Side-chain preferences of a minibinder against a Bola-like protein

A histidine sits in a loop of the Bola-like protein, just ahead of a strand, offering a ring that can both pack and form hydrogen bonds. From there the binding site runs across the neighbouring strands to a helix, and an 82-residue helical minibinder is modelled across this surface. The structures and all changes in binding described here are computed predictions, not measurements.

Target sequence: MSARTDAEAEQNQITSGVTPDTLTSSLKEKLEATHVEIMDLSGGCGQMYEAIIVSPQFAKKTTLARHRLVNAALKQEIAAIHAWTPKCHTPEEWEKKKAAS

Starting binder sequence: SFEEELREFMDLRQMILDHAELIRRDQIFSAEALERFRDLNVETMQKGARENPGLRRYAESFIREIRKTYNELIEAAKRAAQ

Modelled complex:
Amino acid sequence: MSARTDAEAEQNQITSGVTPDTLTSSLKEKLEATHVEIMDLSGGCGQMYEAIIVSPQFAKKTTLARHRLVNAALKQEIAAIHAWTPKCHTPEEWEKKKAAS
Amino acid sequence: SFEEELREFMDLRQMILDHAELIRRDQIFSAEALERFRDLNVETMQKGARENPGLRRYAESFIREIRKTYNELIEAAKRAAQ
Repeated sequence: MSARTDAEAEQNQITSGVTPDTLTSSLKEKLEATHVEIMDLSGGCGQMYEAIIVSPQFAKKTTLARHRLVNAALKQEIAAIHAWTPKCHTPEEWEKKKAAS
Repeated sequence: SFEEELREFMDLRQMILDHAELIRRDQIFSAEALERFRDLNVETMQKGARENPGLRRYAESFIREIRKTYNELIEAAKRAAQ
């Protein structure tokens, strides 16, 4: 459980390469996201993320269909972490949500 | 179609449970973080069911399963913190 276990943990994080920045870049590239917020729920461990994702590609899709788009776009990233839960909005929905606050 | 929506629902359930097994194995997350993740997943299932009433009975079953699984993880995290 000593040095090899620590090196193995670092190697796993390095191998995954998953960070809030890589998640944001992938979402902007693959889903044309116009706004992304990534929250690390694990207190800095980098393995549990909540996300707010705004994209015109979510238009006219149900919550489950939106989740499928996100999960397909980020398949490898999501497999490399312990938790992922997105909240998916269209730009119109996001503007209404901000106006209501 | 309903069949596609059900497959997506079952896939989401499976992902959540697969993540729960990884969490159980590593046990490095606080009770608070696990409670938040549990609640966010339940909210997603509830919204999916509201958008497709044919999924409600599946959602009720999946939510019970998710709560049971994550509540066990939360209790383990609380005991480890004492």

Each round applies one or more mutations to the running best, which is initially the starting design. All mutations are in the binder.

Round 1 makes E5->L in the first helix, and the predicted effect is neutral. The glutamate hydrogen bonds to target T62, whereas the leucine rests against target L64. The new hydrophobic contact may offset the lost polar one. The starting design stays.

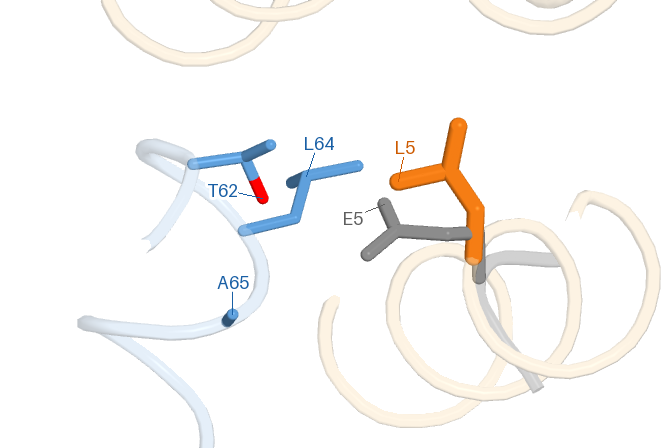
E5->L, with the old side chain in gray, the new one in orange, and target T62, L64 and A65 in blue. These views use one predicted model apiece and draw its polar contacts as dashes; a bond that most other predictions lack is treated as absent in the text.

In round 2, F29->I + E43->K is predicted to strengthen binding and becomes the running best. In the binder's loop, F29 lies against target S42, Q47, M48 and H82, while isoleucine reaches only M48. In the second helix, E43 grazes target K87, and lysine finds no stable partner. These contacts do not explain the gain, and neither mutation can be credited alone.

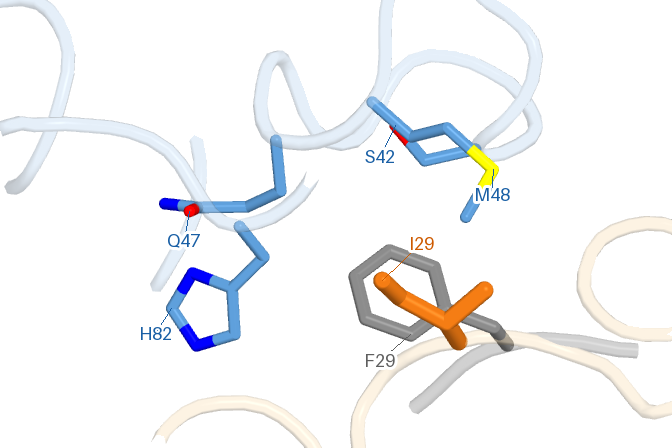
F29->I beside target S42, Q47, M48 and H82.

Round 3 introduces R7->W + D26->V, with a strongly negative predicted effect. Tryptophan removes a positive charge near target R68, but also the packing there. Valine still touches target H82 but cannot hydrogen bond to it, and the bonds from binder H19 to the H82 backbone and from binder E5 to target T62 also disappear. These polar losses may outweigh any relief of repulsion.

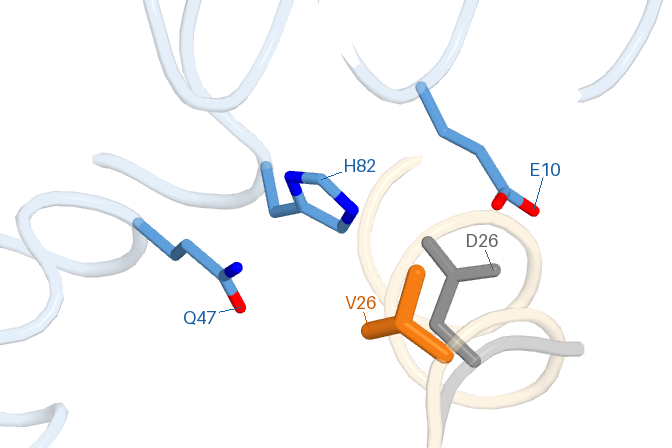
D26->V with target E10, Q47 and H82, the old binder superimposed on the new pose.

F9->S + L55->W, in round 4, is predicted to weaken binding greatly. F9 in the first helix packs against target L64, which the small, polar serine hardly reaches. Tryptophan in the third helix makes fuller contact with L64 than L55 does, but apparently cannot stand in for the phenylalanine, or carries a cost of its own.

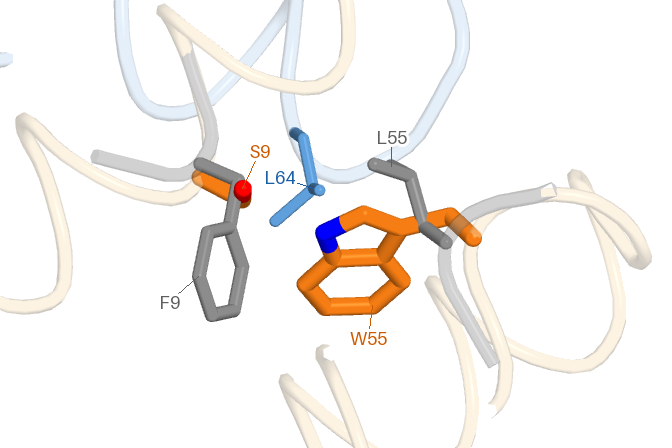
F9->S + L55->W around target L64.

For R36->W + L55->F in round 5, the predicted effect is negative. Position 36, in the second helix, exchanges a salt bridge to target E50 for packing against target L41, and no longer holds a like charge near target K87. F55 makes no lasting contact, and binder E5 loses its hydrogen bond. The salt bridge may be worth more than the added hydrophobic surface.

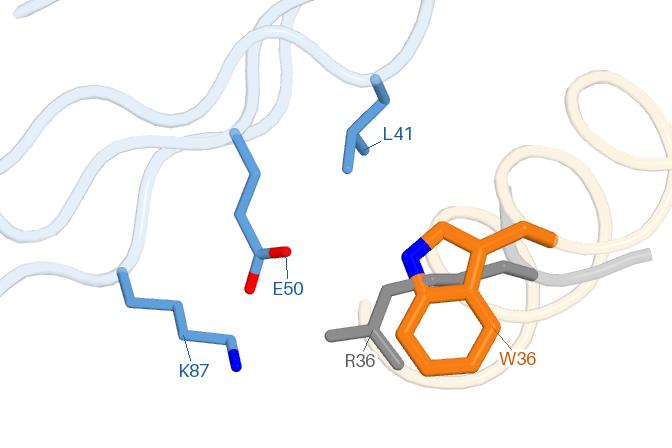
R36->W near target L41, E50 and K87.

Round 6 tests E51->L, which is predicted to weaken binding sharply. E51, in the second helix, lies against target T62 and T63 and hydrogen bonds to both the backbone and side chain of T63. Leucine cannot accept such bonds, a plausible cause, although the variant cannot be placed reliably on the target.

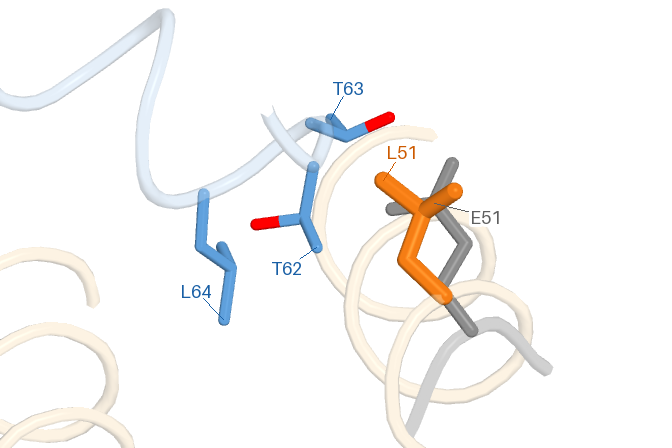
E51->L overlaid on the earlier design's pose, with target T62, T63 and L64.

In round 7, E8->R + E51->V has a large negative predicted effect. E8 lies against target L64, A65 and R68, so arginine here would probably bring two positive charges together, while valine removes the group that bonds to target T63. With no dependable model of this complex, both explanations are inferred from the old contacts.

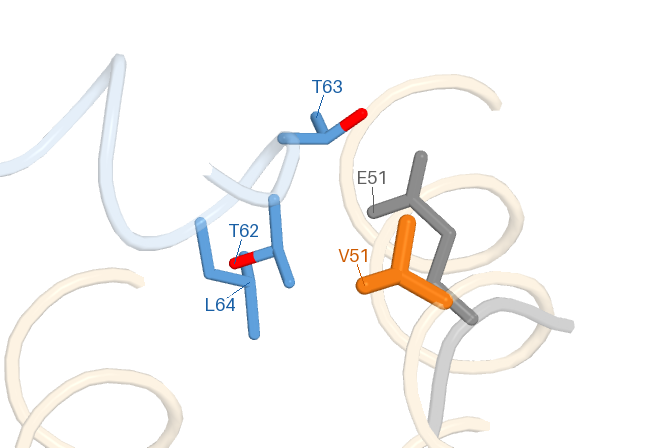
E51->V overlaid on the earlier design's pose, with target T62, T63 and L64.

L40->K, in round 8, is predicted to weaken binding. From the second helix, lysine keeps the leucine's packing against the target's strand residues E50 and T85 and adds a salt bridge to E50, but it also approaches target K87. That repulsion, or the cost of partly burying a charge, may exceed the value of the bridge.

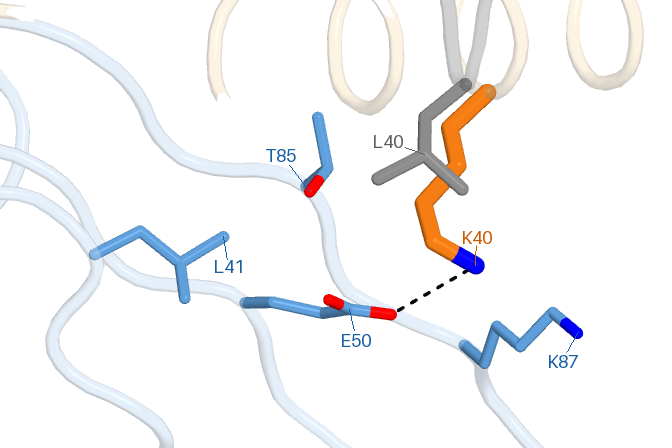
L40->K among target L41, E50, T85 and K87.

Round 9 makes E51->N, and the predicted effect is strongly negative. Asparagine holds no steady contact with the target, so the bonds to T63 are lost, as is the bond from binder E5 to target T62. Although polar, it seems too short to reach the glutamate's partners.

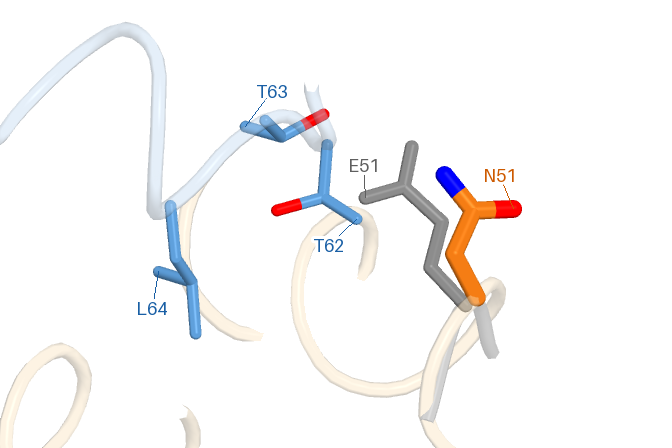
E51->N facing target T62, T63 and L64.

Round 10 repeats E5->L, which this time is predicted to weaken binding greatly. The bond to target T62 goes again, but leucine now only brushes target L64, and binder H19 loses its bond to the backbone of target H82. Compensation like that suggested in round 1 appears to depend on the rest of the binder.

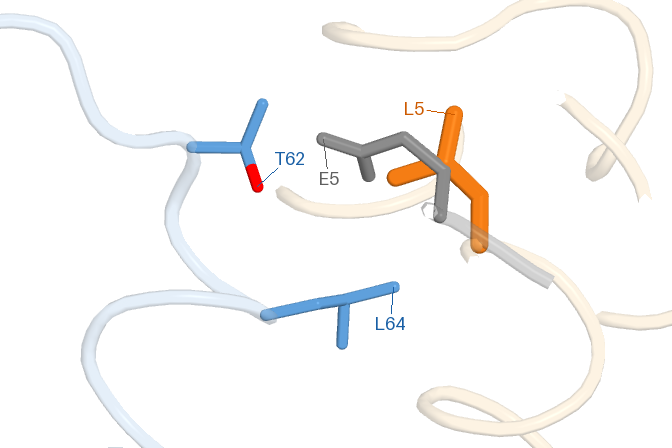
E5->L next to target T62 and L64.

With E51->I in round 11, the predicted effect is large and negative. The variant has no trustworthy placement, so its contacts are unknown. Like leucine and valine, isoleucine lacks the polar atoms to bond with target T63, which probably contributes.

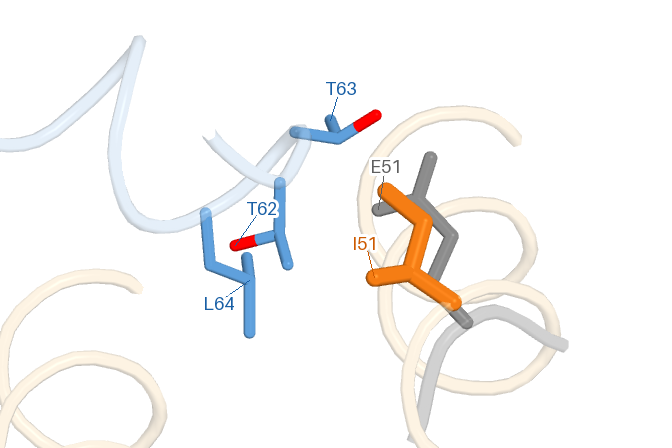
E51->I overlaid on the earlier design's pose, with target T62, T63 and L64.

Round 12 combines D26->Y + K47->N and is predicted to weaken binding. Tyrosine packs against target H82 without the aspartate's hydrogen bond, while N47 touches target T63 as the lysine does. Binder M15 gains contact with target N71, and binder E5 loses its bond to target T62. The lost hydrogen bonds are a possible cause, though the two mutations cannot be separated.

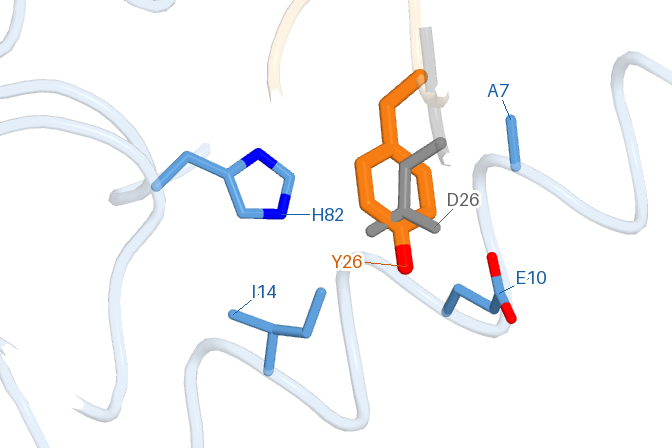
D26->Y with target A7, E10, I14 and H82.

In round 13, F37->V is predicted to strengthen binding, and it joins F29->I + E43->K in the running best. The phenylalanine, in the second helix, meets the target's strands at M48, A83, W84 and T85, whereas valine touches only M48 and A83. Reduced contact does not itself explain the gain, but the smaller side chain may let the helix settle more comfortably.

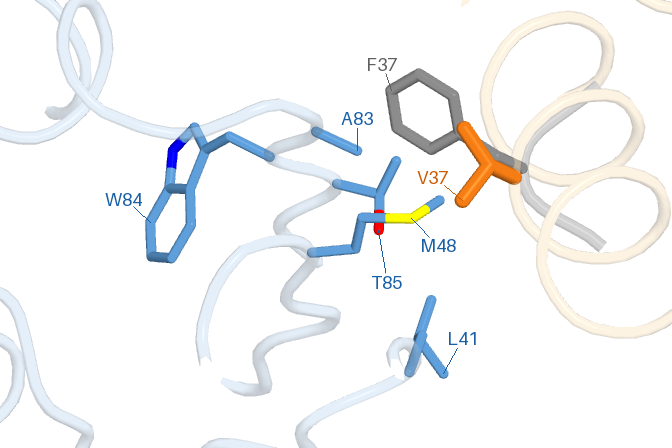
F37->V against target L41, M48, A83, W84 and T85.

Round 14 brings F9->P + D26->I, with a strongly negative predicted effect. In the running best, F9 covers target L64 and D26 hydrogen bonds to target Q47 and H82. No reliable arrangement emerges for the variant, but proline is likely to distort the first helix, and isoleucine cannot supply those bonds.

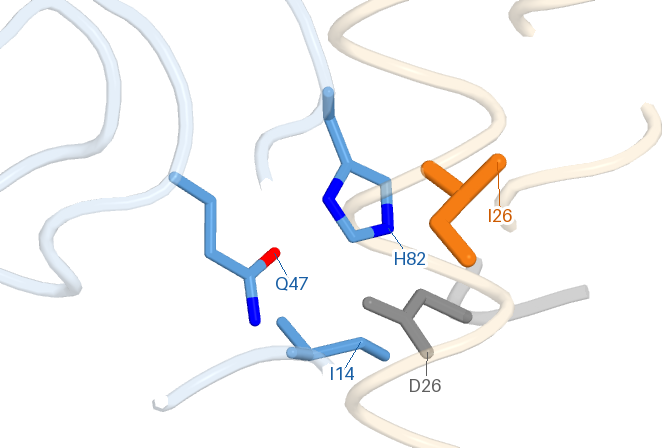
D26->I overlaid on the earlier design's pose, with target I14, Q47 and H82.

For E8->D + I29->F in round 15, the predicted effect is positive, and both mutations are carried forward. The shorter aspartate preserves the packing against target L64 and R68 and the salt bridge to R68. The restored phenylalanine again spans target S42, Q47, M48 and H82, and binder I23 gains contact with M48. Broader packing may help alongside V37, but round 2 improves with the opposite exchange, so the ring cannot be given the credit.

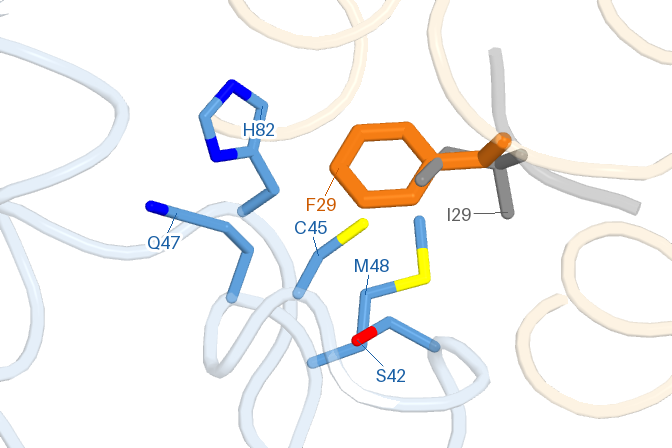
I29->F beside target S42, C45, Q47, M48 and H82.

L40->T, in round 16, is predicted to leave binding about the same and is not kept. Threonine retains contact with target T85 but lets go of L41 and E50. New contacts from binder A33 to target L41 and from binder L12 to target H67 may make up the difference.

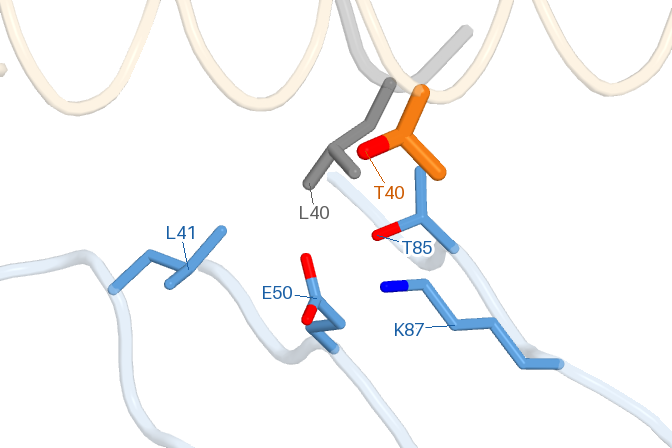
L40->T among target L41, E50, T85 and K87.

Round 17 repeats E51->N, and here the predicted effect is neutral, leaving the running best unchanged. Asparagine again finds no steady partner, and binder E5 loses its bond to target T62, while binder T44 and K47 part from target H67 and T63. The contacts do not explain the contrast with round 9, though the intervening mutations may make the interface less dependent on this end.

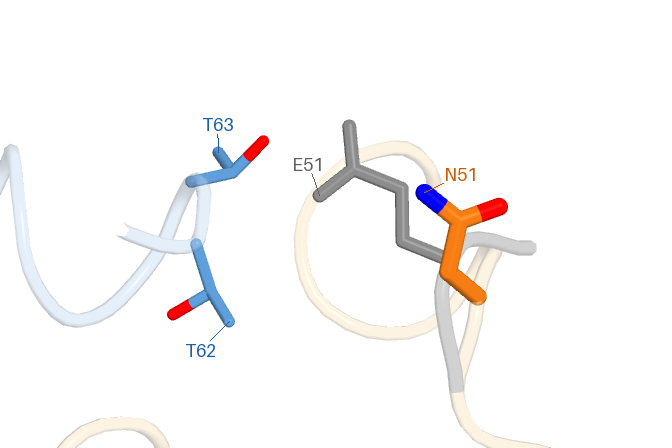
E51->N facing target T62 and T63.

The best design overall is that of round 15, which differs from the start by E8->D + F37->V + E43->K. It is predicted to bind far more strongly than the starting design, and its interface is modelled with confidence.

Final binder sequence: SFEEELRDFMDLRQMILDHAELIRRDQIFSAEALERVRDLNVKTMQKGARENPGLRRYAESFIREIRKTYNELIEAAKRAAQ

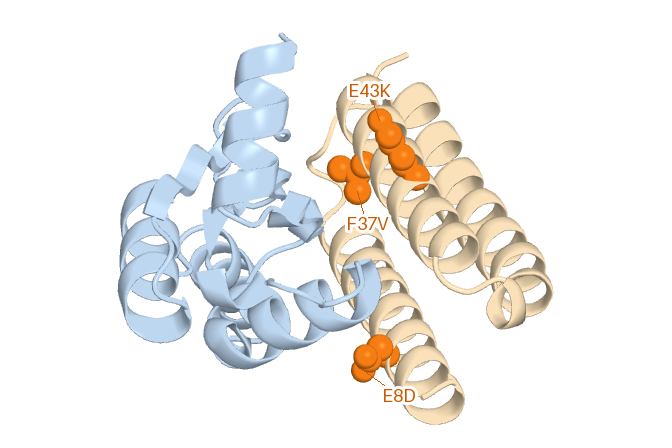
The final complex, with the target in pale blue, the binder in pale orange and the side chains that differ from the start as orange spheres.

The predictions favor a binder with hydrophobic packing across the target's strands and polar contacts on either side. Around target H82, they favor a hydrogen-bonding aspartate at binder position 26, with H19, L22, I23 and F29 packed about the histidine, although isoleucine also serves at 29. Over the strands, valine is preferred to phenylalanine at binder position 37, the only gain traced to a single mutation. Leucine or threonine suits position 40, and binder R36 pairs with target E50.

Along the target's helix, the favored pattern is an acidic residue at binder position 8 facing R68, a large hydrophobic residue at 9 against L64, and glutamates at 5 and 51 bonding to T62 and T63, though the need for each glutamate varies with the surrounding sequence. The predictions argue against hydrophobic residues at 51 and lysine at 40. On the less direct evidence of paired mutations, they also disfavor arginine at 8, serine or proline at 9, tryptophan at 36, and aliphatic or aromatic replacements for the aspartate at 26.